Student: The target is BegalDRAFT_0095, a UPF0235 protein from Gammaproteobacteria. Its site combines a lysine-bearing stretch of helix, the loop that follows, and another loop near the C-terminus.

Target sequence: MTFYRWDGADLILSVHVQPRASQTNIVGVHQDRLKIRTTATPVDGQANAELIKLLAKTFGVAKSHITLLQGDTSREKRFKIQSPRQLPPFIEKNE

Starting minibinder, 69 residues: SPENEELEDRLQEIYYPAIMAIAGSIVEEAERRGASPEELAEITFQAFLMYMSMADEADEMIEELLAQQ

Modelled complex:
């Protein structure tokens, strides 16, 4: 049901990527995935780099705090956000 | 370059929280004024979009400045 879970202070995100968009941004939540569109293709390392930049800004941390856990060349990706400093409104704090 | 990327990371750790505080102040003011739950949700989402836009512009400015070295 939810696209995220907490692992201690770290956040684990499940993402669905829409490639070849006009810009890179969060589109919304669909089922168990955070939907993100990107200007790059999914098999290109640029897509991963662009997603890491977006997620770093979203969660208020440096890019080095974002780790791609799964889906290097897949539209279905999983990321770890190390100790996020900010949460977007669609994610609740770890309680 | 690796050196510029590390400096960019350090600078982001400074200005992202500052920009967050600006966006957060908007939501706090709306809440203080008695905005309904639906209004707060909309204002919160718009404040988040404003944060993302300001963060993007700051990133671009810093990248430009570092590239001139």
């Amino acid at each position: 049901m939810t696209f995220y879970r907490w692992d201690g202070a770290d956040l684990i995100l499940s993402v669905h990527v829409q490639p070849r968009a006009s810009q890179t941004n969060i589109v919304g939540v669909h089922q168990d995935r955070l939907k993100i569109r990107t200007t790059a293709t999914p098999v290109d390392g640029q897509a991963n780099a662009e997603l890491i930049k977006l997620l770093a800004k979203t969660f208020g941390v440096a890019k080095s705090h974002i780790t791609l856990l799964q889906g290097d060349t897949s539209r279905e990706k999983r990321f770890k956000i190390q100790s996020p400093r900010q949460l977007p409104p669609f994610i609740e704090k770890n309680e | 370059s690796p050196e510029n990327e590390e400096l960019e990371d350090r600078l982001q750790e400074i200005y992202y929280p500052a920009i967050m505080a600006i966006a957060g102040s908007i939501v706090e003011e709306a809440e203080r004024r008695g905005a309904s739950p639906e209004e707060l949700a909309e204002i919160t989402f718009q404040a988040f979009l404003m944060y993302m836009s300001m963060a993007d512009e700051a990133d671009e400015m810093i990248e430009e400045l570092l590239a001139q070295q």

How do the two meet?

Tutor: The binder's first helix lies mainly against the target's loops, while its second reaches both the target helix and the C-terminal loop. All structures here are predicted, and every binding outcome is computed from them rather than measured. Each mutant carries substitutions in the incumbent, the best binder so far, and is compared with it.

Student: What does Phe48→Met + Asp56→Gly do?

Tutor: It ranks lower, so the starting design stays. On the second helix, Phe48 rests against target Thr58, Pro88 and Pro89, and Asp56 forms a salt bridge with target Lys57. The mutant cannot be placed reliably, and losing either the ring or the charge could be responsible.

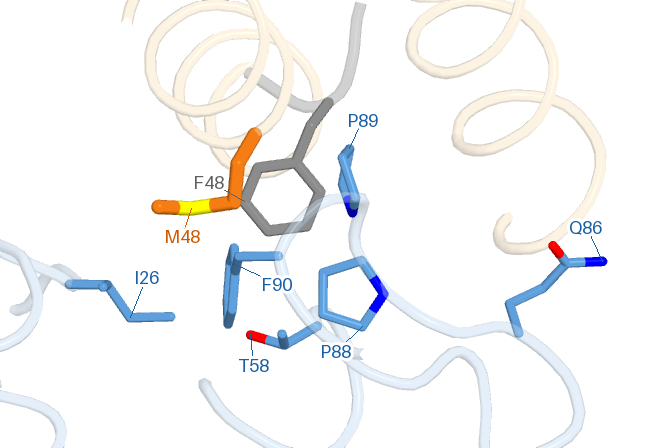
Phe48→Met near target Thr58, Pro88 and Pro89, with the old side chain gray, the new one orange and target residues blue. In every panel, a dashed line is a polar contact in that particular model; the text follows the consensus of the predictions, so the two can differ.

Student: And Tyr51→Phe?

Tutor: It ranks about level and is not kept. Tyr51, on the second helix, hydrogen-bonds to the backbone of target Lys57 and touches target Gln86. Phenylalanine lacks the hydroxyl but lies against both, which suggests the ring matters more than the hydrogen bond.

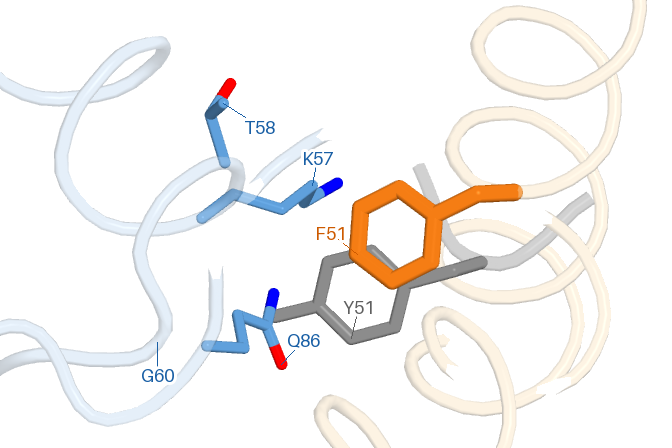
Tyr51→Phe beside target Lys57 and Gln86.

Student: What about Asp9→Glu, on the first helix?

Tutor: The prediction is essentially unchanged, and Asp9 stays. Either acid only grazes target Ala62, Lys63 and Ser64, so the extra length seems to find nothing useful.

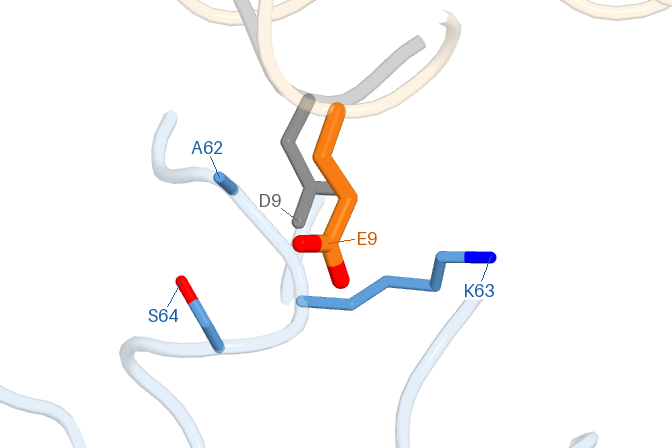
Asp9→Glu near target Ala62, Lys63 and Ser64.

Student: How does Phe45→Met fare?

Tutor: It comes out ahead in the prediction and becomes the incumbent. Phe45, on the second helix, hardly reaches target Pro89, whereas methionine settles against it. A flexible nonpolar chain may follow the proline's surface better than a rigid ring.

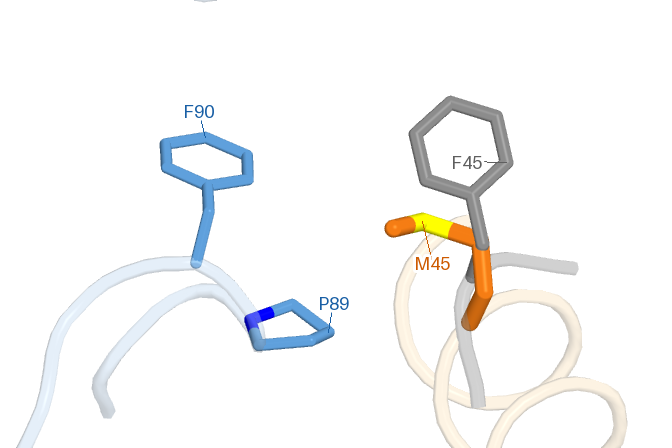
Phe45→Met beside target Pro89 and Phe90.

Student: And Phe48→Val?

Tutor: It ranks far lower and is dropped. No dependable complex emerges. Valine is nonpolar too, but probably too short to span target Thr58, Pro88 and Pro89 as the ring does.

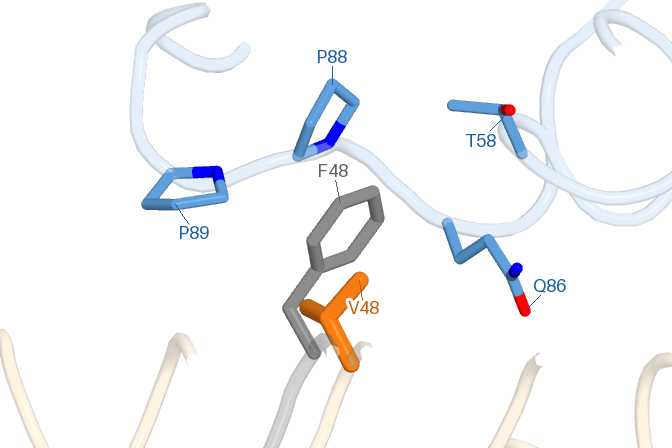
Phe48→Val near target Thr58, Pro88 and Pro89.

Student: What happens with Asn4→Leu + Gln12→Phe + Glu60→Arg?

Tutor: This mutant is predicted to bind more tightly, and all three substitutions carry forward. Binder positions 4 and 60 make no lasting target contact before or after. Gln12 makes none either, but Phe12 reaches from the first helix to cover target Gly60, Val61 and Ala62. Nearby, binder Tyr16 trades target Lys57 for target Arg85 and Gln86, hydrogen-bonding to the latter, while binder Asp56 loses its packing against that lysine but keeps the salt bridge. Phe12 is the likeliest contributor, though this mutant does not isolate it.

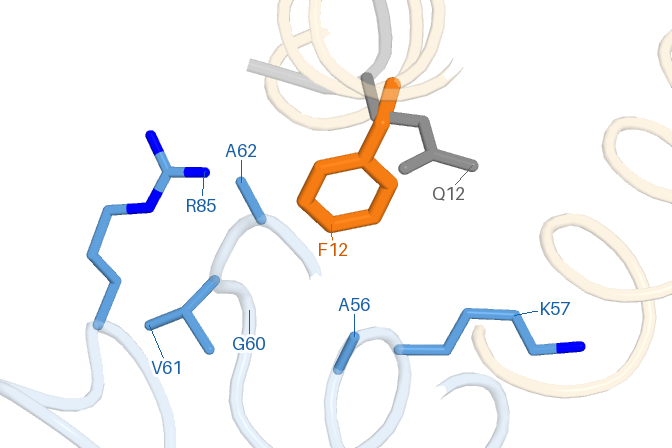
Gln12→Phe beside target Gly60, Val61 and Ala62.

Student: How about Glu8→Tyr + Asp56→Phe + Glu63→Asp?

Tutor: It comes out far behind in the prediction. In the incumbent, Glu8, Asp56 and Glu63 form salt bridges with target Lys63, Lys57 and Lys53, respectively. The mutant removes two of those charges, shortens the third side chain, and has no reliable placement. Poorer pairing with the lysines is a plausible cause, but no single substitution can be blamed.

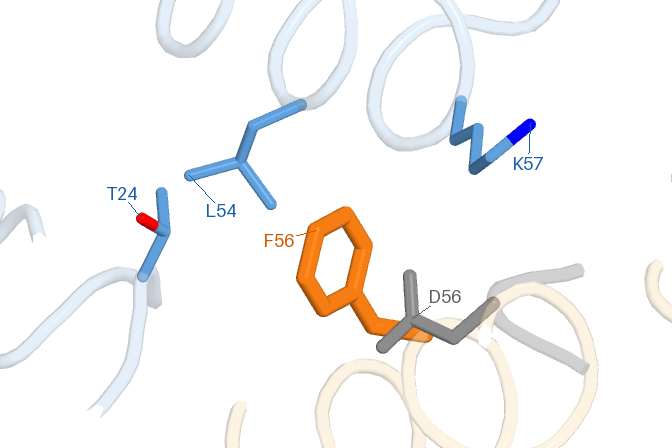
Asp56→Phe near target Leu54 and Lys57.

Student: What does Glu8→Gly + Asp9→Ile + Glu63→Asp give?

Tutor: It is expected to reduce affinity sharply. The acids that pair with target Lys63 and Lys53 change again, along with Asp9, which in this incumbent rests on target Ala62. The new contacts are uncertain. Lost charge pairing may matter, and glycine could also loosen the first helix.

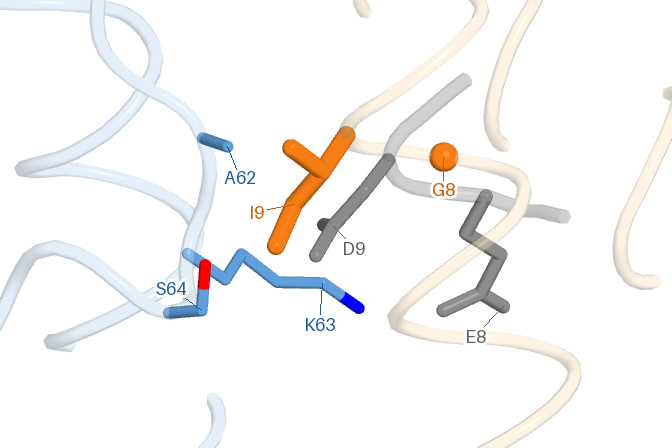
Asp9→Ile + Glu8→Gly, laid onto the incumbent's pose, near target Ala62, Lys63 and Ser64.

Student: And Glu13→Ala alone?

Tutor: That mutant is predicted to bind much more weakly. In the incumbent's first helix, Glu13 forms a salt bridge with target Arg85. Alanine has neither the reach nor the charge, and the binder no longer docks convincingly, which suggests that this pair helps anchor it.

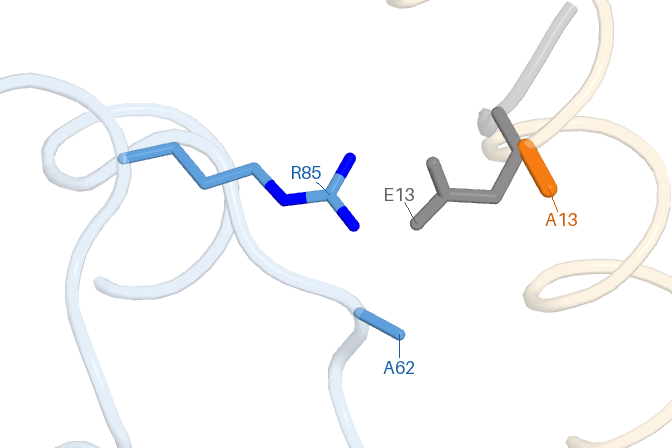
Glu13→Ala near target Ala62 and Arg85.

Student: Where does Asp9→Trp land?

Tutor: It ranks far lower, so Asp9 stays. The aspartate sits against target Ala62, and with tryptophan the complex is too uncertain to read. Since glutamate is tolerated in the starting design, the trouble may be a bulky ring crowding this loop.

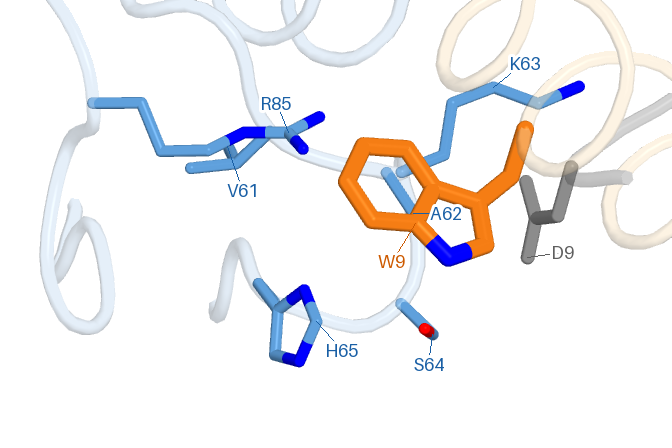
Asp9→Trp, laid onto the incumbent's pose, near target Ala62, Lys63 and Ser64.

Student: What about Ala18→Pro + Leu65→Glu?

Tutor: It comes out far ahead in the prediction and becomes the incumbent. Neither position 18, in the first helix, nor position 65, in the second, holds a target contact before or after. Elsewhere, binder Met20 gains packing against target Gly60 and Arg85, and binder Phe48 adds target Leu87. Binder Asp9 loses its packing against target Ala62, as does binder Tyr16 against target Gly60 and Arg85. The binder may be seated a little differently, but the contacts do not explain so large a gain or show which substitution produces it.

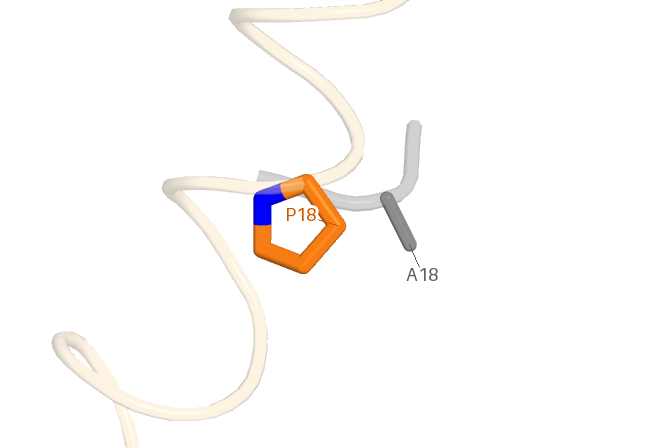
Ala18→Pro, with no target residue close enough to be drawn.

Student: How does Glu8→Asp + Phe48→Ile do?

Tutor: It ranks far below the new incumbent. Phe48 by now touches target Thr58 and the stretch from Gln86 to Pro89, a surface isoleucine may be unable to cover. Aspartate might also fall short of target Lys63. Without a trustworthy placement, both explanations remain open.

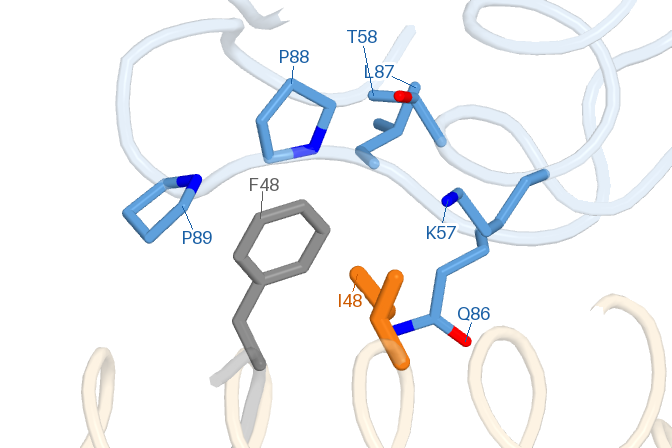
Phe48→Ile, laid onto the incumbent's pose, near target Thr58, Leu87, Pro88 and Pro89.

Student: And Phe12→Gln + Met20→Trp?

Tutor: Much weaker binding is predicted. Gln12 keeps target Ala62 and hydrogen-bonds to the backbone of target Lys63, but gives up Gly60 and Val61. Trp20, also on the first helix, keeps target Arg85 and exchanges Gly60 for Gln86. Binder Asp9 and Tyr16 regain some loop contact, and binder Asp59 pairs with target Lys57, yet these gains do not compensate. Losing the ring at position 12 may be the main cost, though tryptophan could contribute.

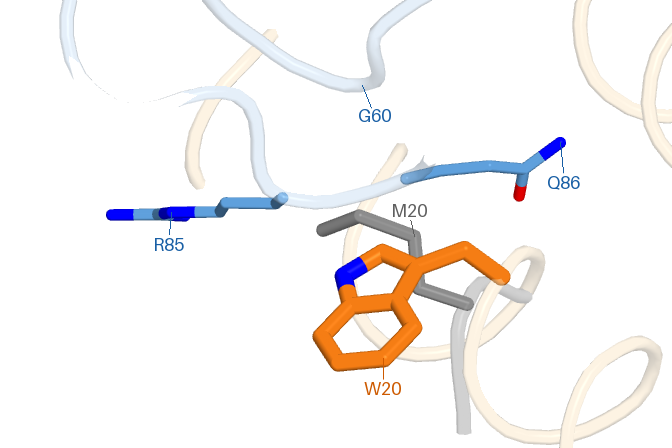
Met20→Trp beside target Gly60, Arg85 and Gln86.

Student: What does Asp56→Asn change?

Tutor: The ranking is about the same, and Asp56 stays. Its salt bridge with target Lys57 becomes a hydrogen bond, while binder Asp59 picks up a salt bridge with that lysine. The charge at position 56 seems dispensable when a polar contact remains and a neighboring acid can step in.

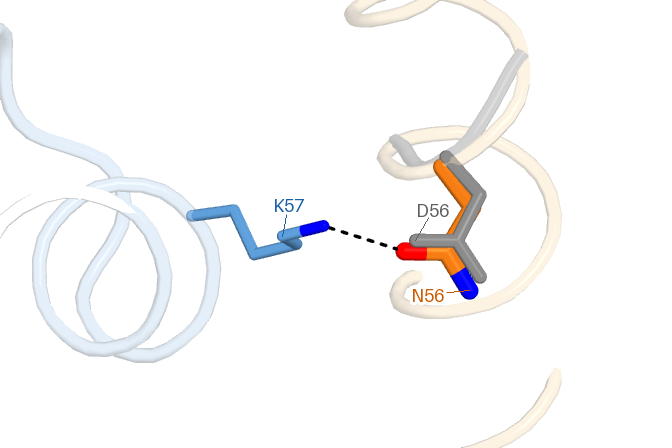
Asp56→Asn beside target Lys57.

Student: How about Phe12→Gln + Tyr51→Gly?

Tutor: It falls far behind in the prediction. Two rings disappear, one from target Gly60, Val61 and Ala62, the other from between target Lys57 and Gln86, and no clear binding arrangement remains. Lost packing on both helices probably matters, and glycine may also destabilize the second.

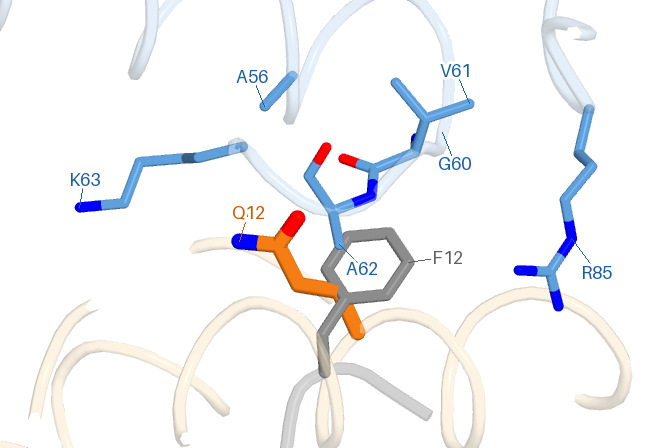
Phe12→Gln, laid onto the incumbent's pose, near target Gly60, Val61 and Ala62.

Student: What comes of Pro17→Ile + Met20→Val + Tyr51→Arg?

Tutor: The combination is expected to reduce affinity greatly. On the first helix, Ile17 leans on target Arg85, which proline only brushes. Val20 leaves target Gly60 and Arg85 for Gln86, making a backbone hydrogen bond there. Arg51 still touches target Gln86 and hydrogen-bonds to the backbone of both Lys57 and Thr58, while binder Phe48 loses target Leu87. The added hydrogen bonds may not repay the lost nonpolar packing, or the cost of a positive charge near a lysine.

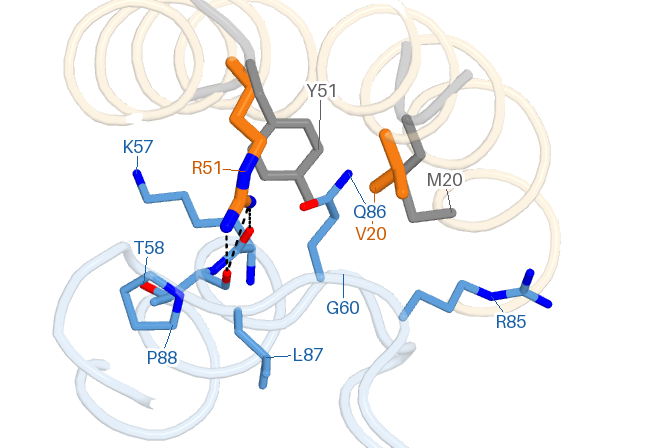
Tyr51→Arg + Met20→Val near target Lys57, Thr58, Gly60, Arg85 and Gln86.

Student: And Phe12→Leu by itself?

Tutor: It ranks far lower. Leucine retains target Ala62 but loses Gly60 and Val61, although binder Asp9 and Tyr16 return to that loop. This substitution isolates position 12 and suggests that being nonpolar is not enough: a broad, flat ring probably fits better over the backbone that a glycine leaves exposed.

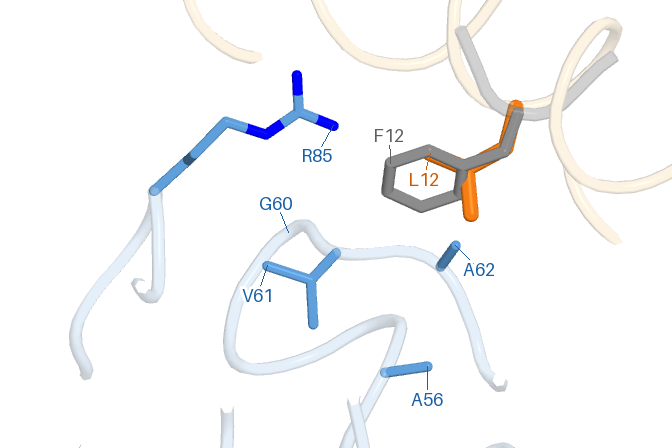
Phe12→Leu beside target Gly60, Val61 and Ala62.

Student: What about Phe48→Glu + Tyr51→Asp + Asp56→Ser?

Tutor: This mutant is predicted to bind far more weakly. The second helix loses two rings and the acid paired with target Lys57, and its position on the target becomes uncertain. Despite the site's lysines, acids are probably poor replacements for rings here, since burying a charge against prolines is costly.

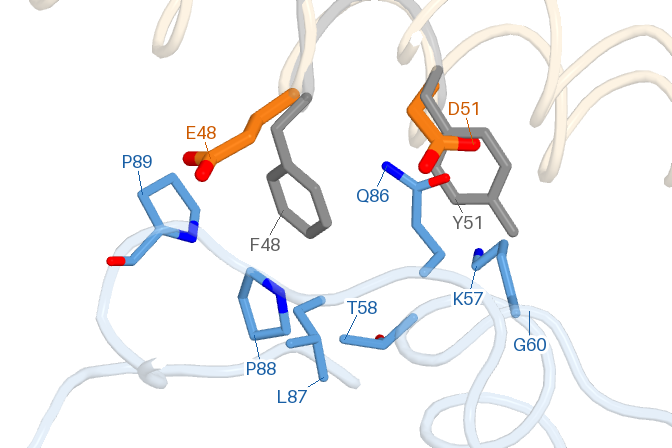
Phe48→Glu + Tyr51→Asp, laid onto the incumbent's pose, near target Lys57, Thr58, Gln86 and Pro88.

Student: How does Phe12→Glu + Phe48→Trp fare?

Tutor: It comes out far behind in the prediction. Glu12, like glutamine, touches target Ala62 and hydrogen-bonds to the backbone of Lys63, leaving target Gly60 and Val61 to binder Tyr16. Trp48 keeps target Pro88 and Pro89 and reaches Phe90, but loses Thr58, Gln86 and Leu87. The larger ring may not seat as well, though either substitution could account for the drop.

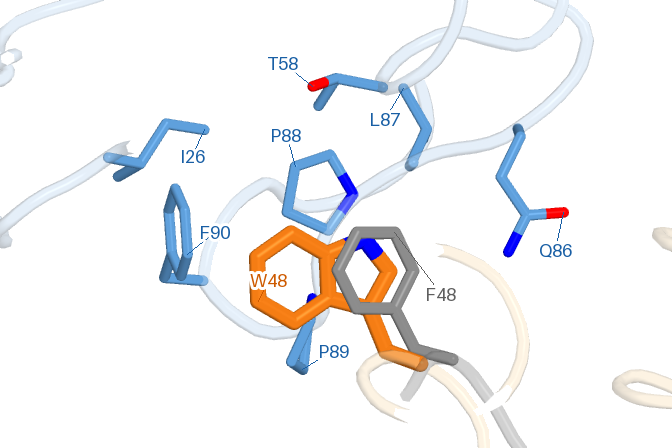
Phe48→Trp near target Thr58, Pro88, Pro89 and Phe90.

Student: Which design is best overall?

Tutor: The incumbent carrying Asn4→Leu + Gln12→Phe + Ala18→Pro + Phe45→Met + Glu60→Arg + Leu65→Glu. It ranks far higher than the starting design, and its interface is predicted with confidence.

Final sequence: SPELEELEDRLFEIYYPPIMAIAGSIVEEAERRGASPEELAEITMQAFLMYMSMADEADRMIEEELAQQ

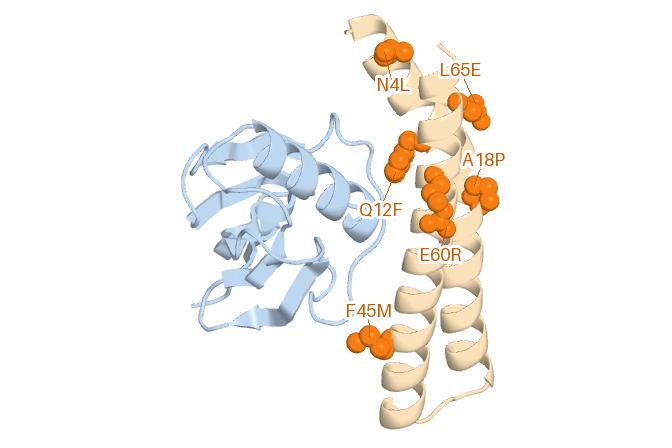
The whole final complex, with the target pale blue, the binder pale orange and the side chains that differ from the start as orange spheres.

Student: So what does this target want from a binder?

Tutor: The predictions favor a nonpolar center edged with acids. They prefer phenylalanine at binder position 12, over target Gly60 to Ala62, and at position 48, between target Thr58 and the loop bearing Pro88 and Pro89. Position 51 takes tyrosine or phenylalanine. Methionine suits position 45, against target Pro89, and binder Met20, Met52 and Ala55 complete the packing, though these three are not tested individually.

Around the edge, binder Glu8, Glu13, Asp56 and Glu63 pair with target Lys63, Arg85, Lys57 and Lys53. The evidence is clearest for Glu13, whereas position 56 also accepts asparagine. Binder Asp9 ends up hydrogen-bonded to target Ser64. Pro18 and Glu65 in the binder are favored together, apparently through an indirect effect.

The predictions argue against replacing either key phenylalanine, even with another nonpolar side chain, against tryptophan at position 9, and against removing the acid at position 13 or altering several edge acids at once.